# Nanobody variants against a LAGLIDADG domain-containing protein

The target is a homing endonuclease LAGLIDADG domain-containing protein from Flavobacteriaceae.

Target sequence: MIYTKYFSGLIAQYGRPNMSDTQFRLLMNIVHLEGRLEGINTIKRKLEGTREAHRFDIEYFNVHKKLTELTGNLPPESLKSRLFVT

Starting nanobody, numbered sequentially along the chain: EVQLVESGGGLVQPGGSLRLSCAASGFTFSSRSMSWVRQAPGKGLEWIGRISSSGSTIYNPSLESLVTISRDNSKNTLYLQMNSLRAEDTATYYCARSFDDDDDSEEQLLAGVWGQGTTVTVSS

Folding the sequences together gives this model.
Amino acid sequence: MIYTKYFSGLIAQYGRPNMSDTQFRLLMNIVHLEGRLEGINTIKRKLEGTREAHRFDIEYFNVHKKLTELTGNLPPESLKSRLFVT
Amino acid sequence: EVQLVESGGGLVQPGGSLRLSCAASGFTFSSRSMSWVRQAPGKGLEWIGRISSSGSTIYNPSLESLVTISRDNSKNTLYLQMNSLRAEDTATYYCARSFDDDDDSEEQLLAGVWGQGTTVTVSS
């Protein structure tokens, strides 16, 4: 997970208290959405070739859309100033 | 005011079990998806799983065998059961209110709520 890995490193370096509540909420929402995409992909791989694999397609698109709305599909380095006090 | 308060952290031996609680207030708990995330030194942030308003769960595949997320809507409480704990499970555990699938606006995405965390230490 690109965003989770990059920002986890920054939080380890700067700590959570150096973020506003709004910034922390945005970061944790990004982490949540990336995690859901990975979880859904894993379930779909386990169900590959079955009818049930398609039950997660709508959730995947909705979660991916929300992640795109939060990140703009930008590299995580480009989001750093939005997520930490500058 | 919307609040999430995690509890149940502490010191536990390797191989042990622990149940964390997250008490919710200030919103309609039964209508919201909830999640757990942890922060460990050296691993950073790790998503654990989410439980929908209807009780359907999705887990981080690397943790799926170790954790169970449940909720009690009558008590406005989210739970994380952890079993077979290892030193690498040492972390601060956060609960979060998350979006249901119907949320579309950026402002609603930013409305997510996180607690202050509860610390679990796994040490012999």
């Amino acid at each position: 997970m690109i965003y989770t890995k990059y920002f986890s490193g920054l939080i380890a370096q700067y700590g959570r208290p150096n973020m506003s509540d709004t910034q922390f909420r945005l970061l944790m929402n990004i982490v949540h959405l990336e995690g859901r995409l990975e979880g859904i992909n894993t379930i779909k791989r386990k169900l590959e070739g079955t009818r049930e694999a398609h039950r997660f397609d709508i959730e995947y698109f909705n979660v991916h859309k929300k992640l795109t709305e939060l990140t703009g599909n930008l590299p995580p380095e480009s989001l750093k100033s939005r997520l930490f006090v500058t | 005011e919307v609040q999430l308060v995690e509890s149940g952290g502490g010191l536990v031996q390797p191989g042990g079990s622990l149940r964390l609680s997250c008490a919710a207030s200030g919103f309609t708990f039964s209508s919201r998806s909830m999640s757990w995330v942890r922060q460990a030194p050296g691993k950073g942030l790790e998503w654990i799983g989410r439980i929908s308003s209807s009780g359907s769960t999705i887990y981080n595949p690397s943790l799926e065998s170790l954790v169970t997320i449940s909720r009690d809507n009558s008590k406005n409480t989210l739970y994380l059961q952890m079993n077979s704990l290892r030193a690498e499970d040492t972390a601060t555990y956060y609960c979060a209110r998350s979006f249901d699938d119907d949320d579309d606006s950026e402002e609603q995405l930013l409305a997510g709520v996180w607690g202050q965390g509860t610390t679990v230490t796994v040490s012999s």

Every structure here is computed, and every statement about binding is inferred from those models without any measurement.

## Trial 1: Ser35Asp

Ser35, in the binder's CDR1, rests against target His32. With aspartate in its place, the nanobody is predicted to bind far more weakly, and the starting design remains the incumbent. The variant has no reliable placement on the target, so its contacts cannot be read. One plausible cost is burying a carboxylate, which is much harder to strip of water than a neutral hydroxyl.

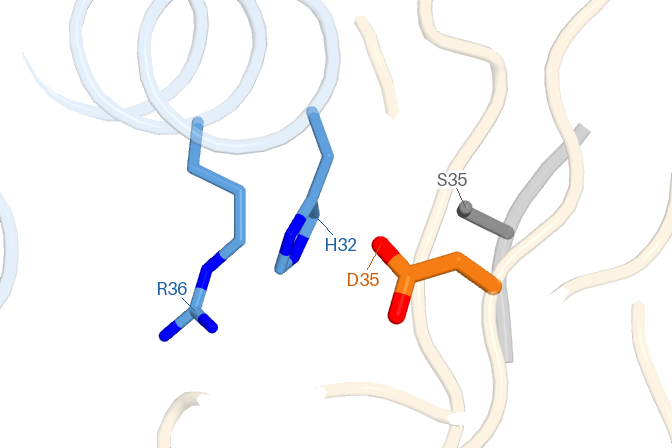
Ser35Asp beside target His32 and Arg36, with the old side chain in gray, the new one in orange and target residues in blue. The close-ups each come from a single predicted structure, whose polar contacts are dashed; the text goes by what most predictions agree on, which may be fewer bonds.

## Trial 2: Val113Tyr

This edit puts a large aromatic ring in place of CDR3 Val113, which has no lasting contact with the target. Predicted binding is essentially unchanged, and valine stays. The tyrosine also fails to engage the target, which probably explains why its extra surface adds nothing.

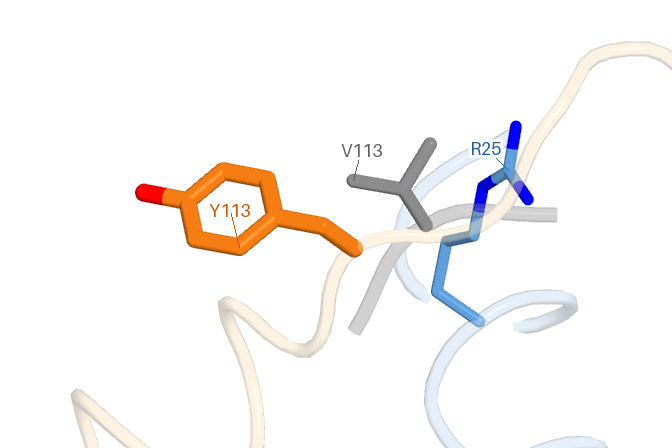
Val113Tyr, shown with target Arg25.

## Trial 3: Ile58Asn

Binder Ile58, in CDR2, lies against Gly39 and Ile43 on a target helix. Changing it to asparagine gives a variant predicted to bind much more weakly than the incumbent. No dependable complex emerges. Glycine leaves a hollow on a helix surface that a hydrophobic side chain can fill, and a polar amide is likely a poor substitute despite its similar size.

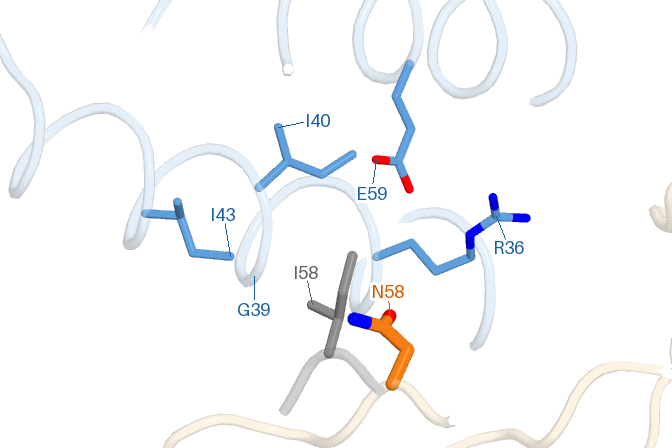
Ile58Asn among target Arg36, Gly39, Ile40, Ile43 and Glu59.

## Trial 4: Asp104Tyr

Tyrosine replaces CDR3 Asp104, which only grazes target Glu69. The variant is predicted to bind about as tightly as the incumbent and is not carried forward. Tyr104 finds no steady partner. Elsewhere, binder Asp103 loses its backbone hydrogen bond to target Lys66, and binder Leu109 leaves target Leu70. Those contacts may be worth little, or removing an acid near Glu69 may offset their loss.

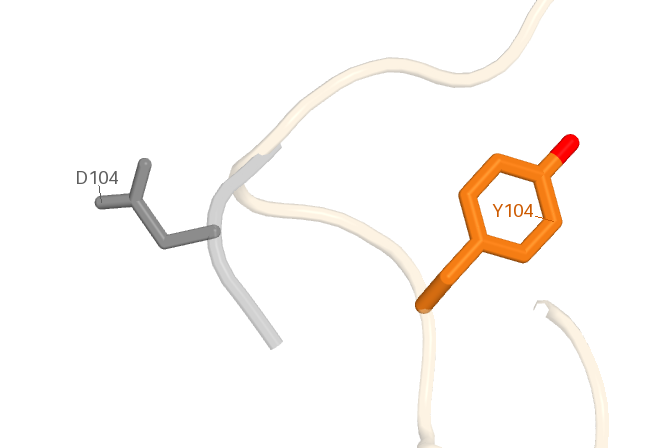
Asp104Tyr, with the old binder laid onto the new pose and no target residue near enough to draw.

## Trial 5: Ser35Gln

Binder Ser35, next to target His32, becomes the longer but still neutral glutamine. Predicted binding is far weaker, so the edit is dropped. The model cannot place this variant with confidence. Since aspartate also fares badly, charge alone is unlikely to be the explanation, and the space beside His32 may be too tight for a polar group that reaches farther from the backbone.

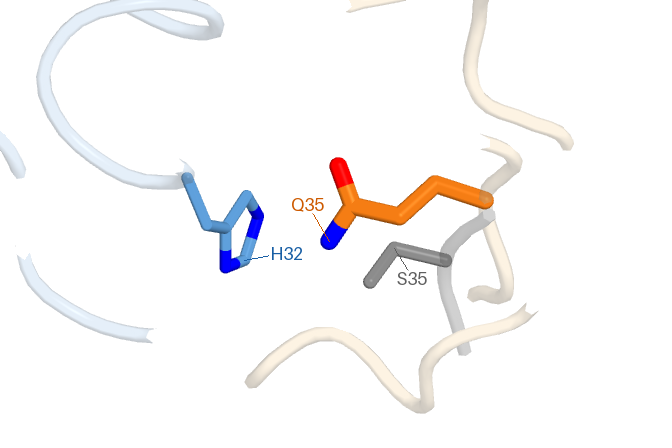
Ser35Gln next to target His32.

## Trial 6: Ser98Gly/Gly112Asp

Both edits fall in CDR3, where Ser98 hydrogen-bonds to target His32 and Gly112 brushes target Asn29. The double variant is predicted to bind more weakly than the incumbent, and its position on the target is uncertain. Glycine at 98 removes a hydroxyl and loosens the backbone, while aspartate at 112 adds bulk and charge where there was no side chain. Either could disturb the base of the loop, and this trial does not separate them.

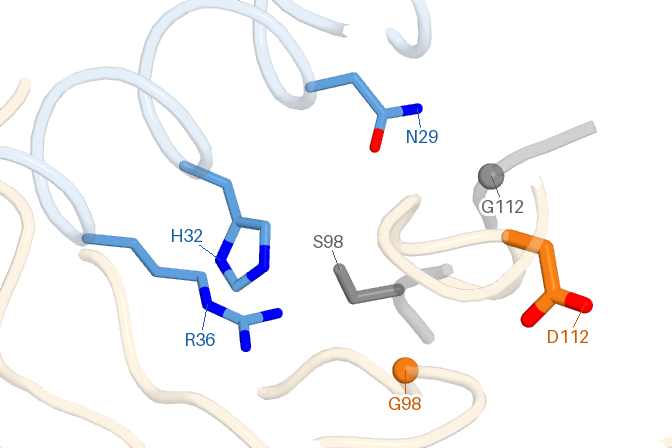
Ser98Gly/Gly112Asp with target Asn29, His32 and Arg36.

## Trial 7: Ile58Ser

Serine takes the place of binder Ile58, the CDR2 residue covering target Gly39 and Ile43. This nanobody is predicted to bind far more weakly, and the incumbent stands. There is no trustworthy pose to inspect, but serine is both short and polar, so it presumably leaves the nonpolar patch uncovered.

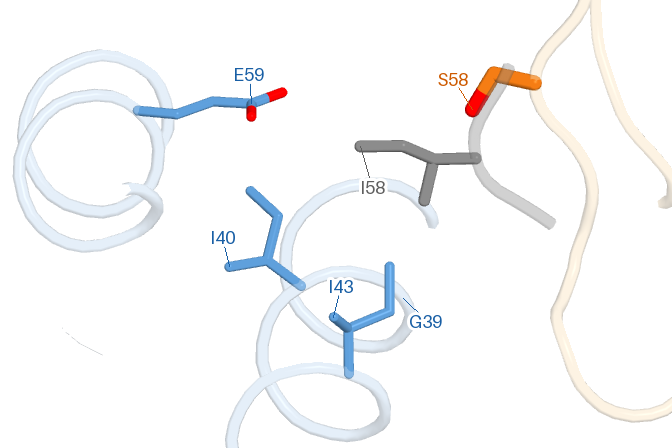
Ile58Ser, shown with target Gly39, Ile40, Ile43 and Glu59.

## Trial 8: Ile58Lys

Here the binder's isoleucine over target Gly39 and Ile43 becomes lysine, bringing a positive charge into the neighborhood of target Glu59. The prediction is for much weaker binding, with no settled arrangement of the two chains. Binder Arg50 already pairs with Glu59 in the incumbent, and target Arg36 is close by. Another cation may have little to gain there, while being costly to bury against the helix.

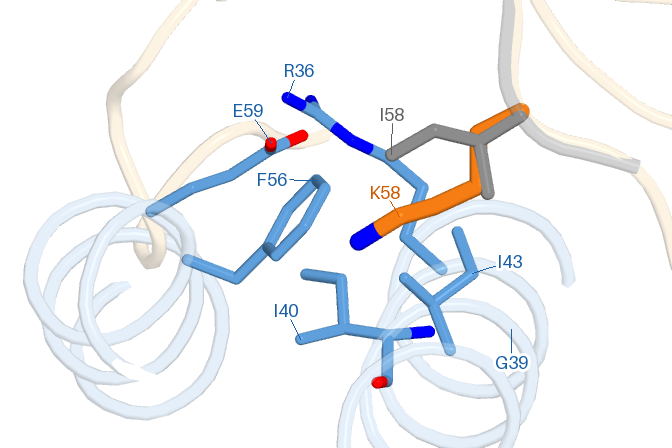
Ile58Lys laid onto the incumbent's pose, with target Arg36, Gly39, Ile40, Ile43, Phe56 and Glu59.

## Trial 9: Ile58Glu

Glutamate brings the opposite charge to binder position 58, where isoleucine meets target Gly39 and Ile43, not far from target Arg36. The variant is predicted to bind far more weakly and is set aside. Its modelled contacts are too uncertain to use. With both charges disfavored, the simplest reading is that this site needs a nonpolar side chain.

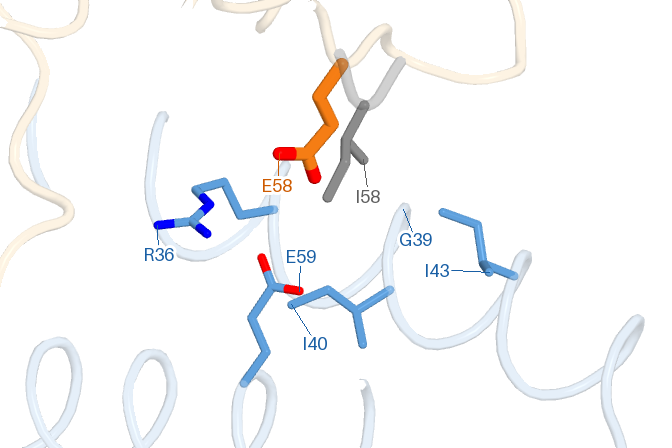
Ile58Glu among target Arg36, Gly39, Ile40, Ile43 and Glu59.

## Trial 10: Leu109Arg/Leu110Trp

Neighboring CDR3 leucines become arginine and tryptophan. Leu109 sits against target Lys66, Glu69 and Leu70 and makes a backbone hydrogen bond to Asn29, while Leu110 skims target Arg25, Leu26 and Asn29. Together the edits make predicted binding far weaker, and both leucines stay. No convincing complex is modelled. Arginine may be repelled by Lys66, or tryptophan may be too bulky for its place, but neither edit can be singled out.

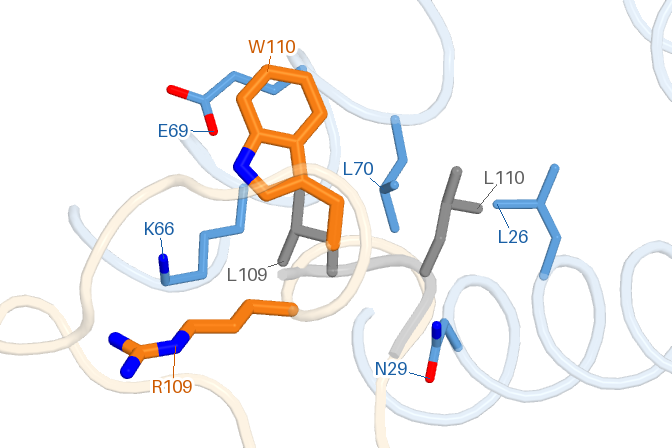
Leu109Arg/Leu110Trp with target Leu26, Asn29, Lys66, Glu69 and Leu70.

## Trial 11: Ile58Ser/Asp101Arg

Serine again replaces binder Ile58 over target Gly39 and Ile43, now alongside arginine in place of CDR3 Asp101, which lightly touches target Asn62 and Lys66. Relative to the incumbent, the pair is predicted to bind much more weakly. The pose is unreliable. Ile58Ser alone gives a large loss in trial 7, so it could account for this one. The arginine does not rescue it, and its own effect is unknown.

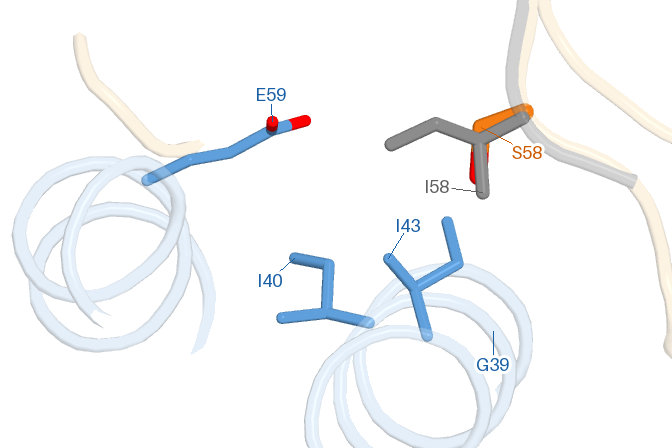
The Ile58Ser edit laid onto the incumbent's pose, with target Gly39, Ile40, Ile43 and Glu59.

## Trial 12: Asp100Tyr

CDR3 Asp100, which makes a backbone hydrogen bond to target Lys66, is changed to tyrosine. The resulting design is predicted to bind more weakly, so aspartate is retained. The variant does not settle into a clear binding mode. A backbone bond could in principle survive a side-chain swap, so the loss may come from a change in the shape of the loop.

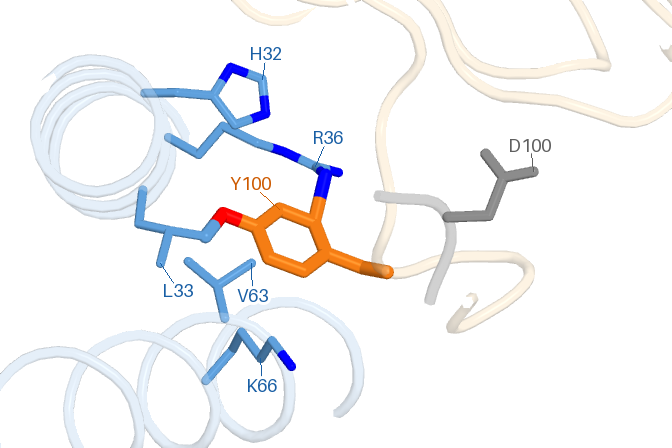
Asp100Tyr with target His32, Leu33, Arg36, Val63 and Lys66.

## Trial 13: Ile58Tyr

This edit offers target Gly39 and Ile43 an aromatic ring in place of binder Ile58. Predicted binding is weaker than the incumbent's, though the drop is smaller than with asparagine, serine, lysine or glutamate. The placement is again doubtful. The ring may supply some of the nonpolar surface the site needs while fitting it less well than a compact, branched side chain.

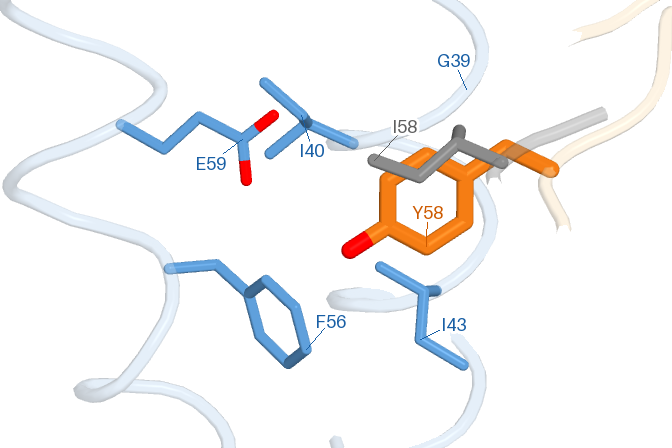
Ile58Tyr among target Gly39, Ile40, Ile43, Phe56 and Glu59.

## Trial 14: Ser35Thr

Threonine adds a methyl group to binder Ser35, the CDR1 residue resting on target His32. The variant is predicted to bind more tightly and becomes the incumbent. Thr35 keeps the contact with His32. Unlike aspartate or glutamine, threonine preserves serine's hydroxyl and short reach, and its methyl may fill a small gap or steady the local backbone.

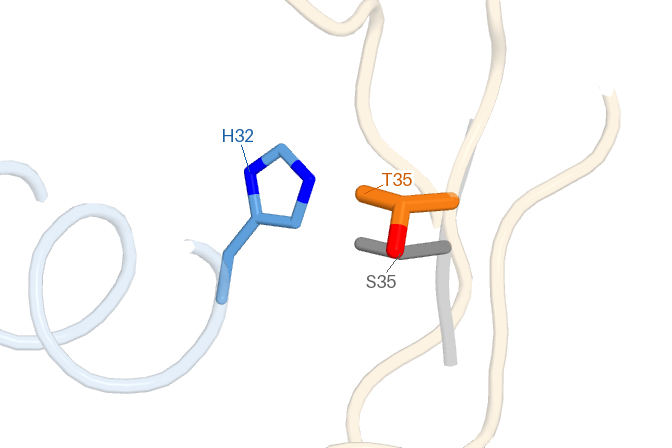
Ser35Thr next to target His32.

## Trial 15: Asp101Ser/Ala111Gln

Two CDR3 residues at the rim of the interface change together: Asp101 just reaches target Asn62, and Ala111 just reaches target Arg25. This design is predicted to bind more tightly than the incumbent, and both edits are carried forward with Thr35.

Ser101 and Gln111 have the same glancing contacts as the residues they replace, and the gains appear elsewhere. Binder Phe99 forms a backbone hydrogen bond to target Arg36 and leans on Asn62, while binder Leu110 settles against target Leu26. This suggests that the loop seats itself better, through either edit or both.

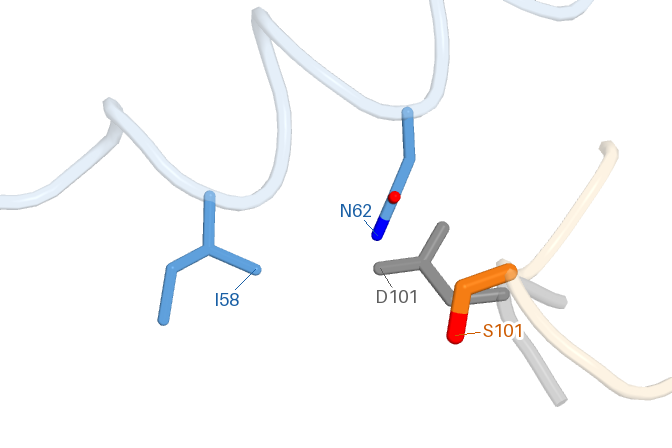
The Asp101Ser edit with the target's own Ile58 and Asn62.

## Trial 16: Ile58Ala

In the current incumbent, binder Ile58 contacts target Gly39, Ile40, Ile43 and Phe56. Trimmed to alanine, it gives a nanobody predicted to bind far more weakly, and the edit is discarded. No credible pose is found. Alanine adds neither charge nor polarity, so the result suggests that the side chain must be large enough to fill the patch as well as nonpolar.

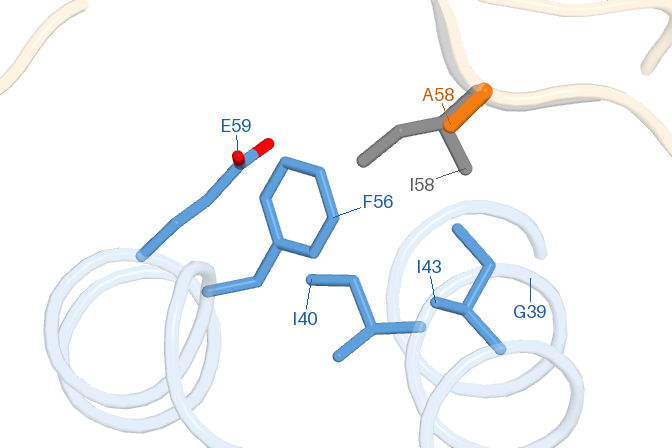
Ile58Ala laid onto the incumbent's pose, with target Gly39, Ile40, Ile43, Phe56 and Glu59.

## Trial 17: Gln111Leu

Leucine replaces CDR3 Gln111, which has only a marginal contact with target Arg25. Tighter binding is predicted, and this variant takes over as the incumbent.

The pose shifts, with Leu111 lying against target Met28 and His32 and making a backbone hydrogen bond to Asn29. Binder Val37 now reaches target Met28, and binder Leu109 meets target Asn62 and Val63. In exchange, binder Thr35 leaves target His32, and binder Tyr94 leaves target Phe24 and Met28. Leucine probably suits the methionine and the flat histidine ring better than a polar amide does, although the benefit may belong to the rearrangement as a whole.

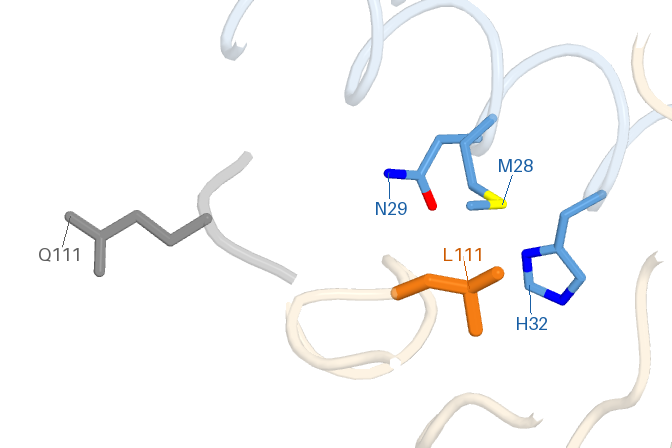
Gln111Leu, with the old binder laid onto the new pose beside target Met28, Asn29 and His32.

## Trial 18: Ser56Thr/Asp100Tyr

Threonine replaces CDR2 Ser56, which brushes target Arg55 and Phe56, and tyrosine replaces CDR3 Asp100, which now has no consistent target contact. The combination is predicted to bind far more weakly, and neither edit is kept.

Thr56 rests on target Phe56, while Tyr100 has no regular partner, so the contacts do not explain the loss. Asp100Tyr is also unfavorable alone in trial 12, which fits an effect on loop shape. That trial uses a different incumbent, however, and Thr56 may contribute here.

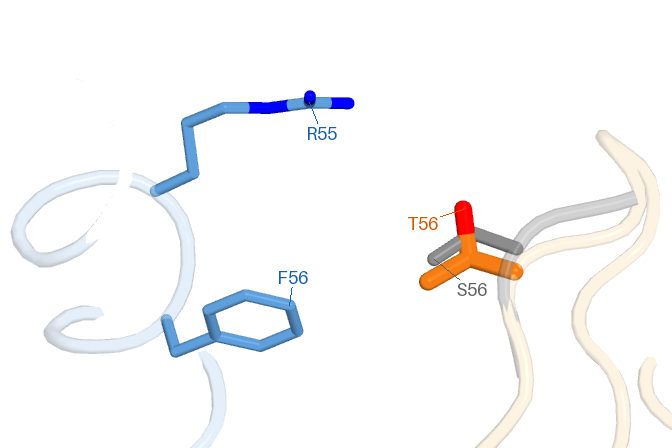
The Ser56Thr edit beside target Arg55 and Phe56.

## Trial 19: Leu110Phe

CDR3 Leu110, which now lies against target Asn29 and Lys66, becomes phenylalanine. The variant is predicted to bind more weakly, so leucine stays. Phe110 keeps only a faint contact with Asn29. Binder Gly112 also loses its backbone hydrogen bond to target Arg25, and binder Trp114 parts from target Phe24. The larger, rigid ring appears to fit poorly and to displace the stretch of chain that follows it.

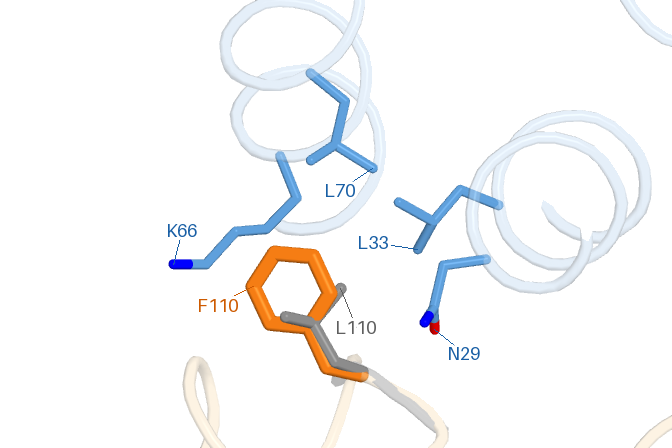
Leu110Phe with target Asn29, Leu33, Lys66 and Leu70.

## The best design

The incumbent from trial 17 ranks highest. It differs from the start by Ser35Thr/Asp101Ser/Ala111Leu and is predicted to bind far more tightly, with a confidently modelled interface.

Final sequence: EVQLVESGGGLVQPGGSLRLSCAASGFTFSSRSMTWVRQAPGKGLEWIGRISSSGSTIYNPSLESLVTISRDNSKNTLYLQMNSLRAEDTATYYCARSFDSDDDSEEQLLLGVWGQGTTVTVSS

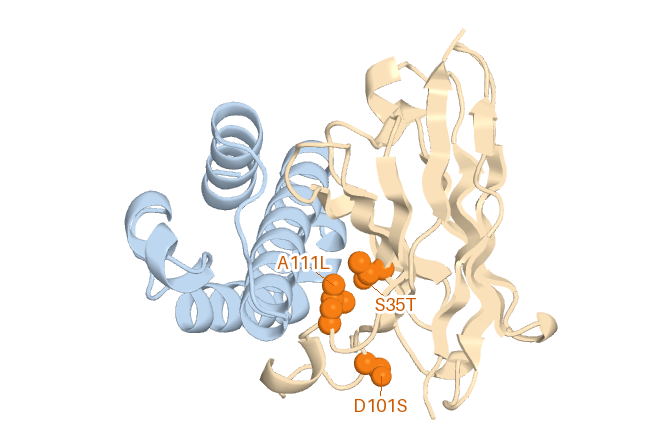
The whole final complex, with the target in pale blue, the binder in pale orange and the side chains that differ from the start as orange spheres.

## What this target wants from a binder

The predictions favor hydrophobic cover along the target's helical surface from Phe24 to Ile43. The clearest preference is for isoleucine at binder position 58, against target Gly39, Ile40, Ile43 and Phe56. The small, polar and charged replacements tried all weaken predicted binding greatly, and tyrosine weakens it less.

In CDR3, the favored design has a run of leucines: Leu109 on target Asn62 and Val63, Leu110 on Asn29 and Lys66, and Leu111 on Met28 and His32. Backbone hydrogen bonds link binder Leu111 to target Asn29 and binder Gly112 to target Arg25. Threonine is the preferred residue tried at binder position 35, although its His32 contact is absent from the final pose. Ser101 is supported only as part of a paired edit.

The framework also carries much of the modelled interface, with binder Val37, Leu45, Trp47, Pro61 and Trp114 lining the same helical surface. Salt bridges join CDR2 Arg50 to target Glu59 and framework Glu64 to target Lys46. These binder positions are not varied, so their roles rest on the modelled contacts alone.

Tyrosine at binder position 104 or 113 brings no predicted benefit. The predictions argue against replacing binder Ile58, and against aspartate or glutamine at 35, tyrosine at 100 and phenylalanine at 110. Where the binder's loops cover nonpolar surface on this target, they favor medium-sized, branched aliphatic side chains.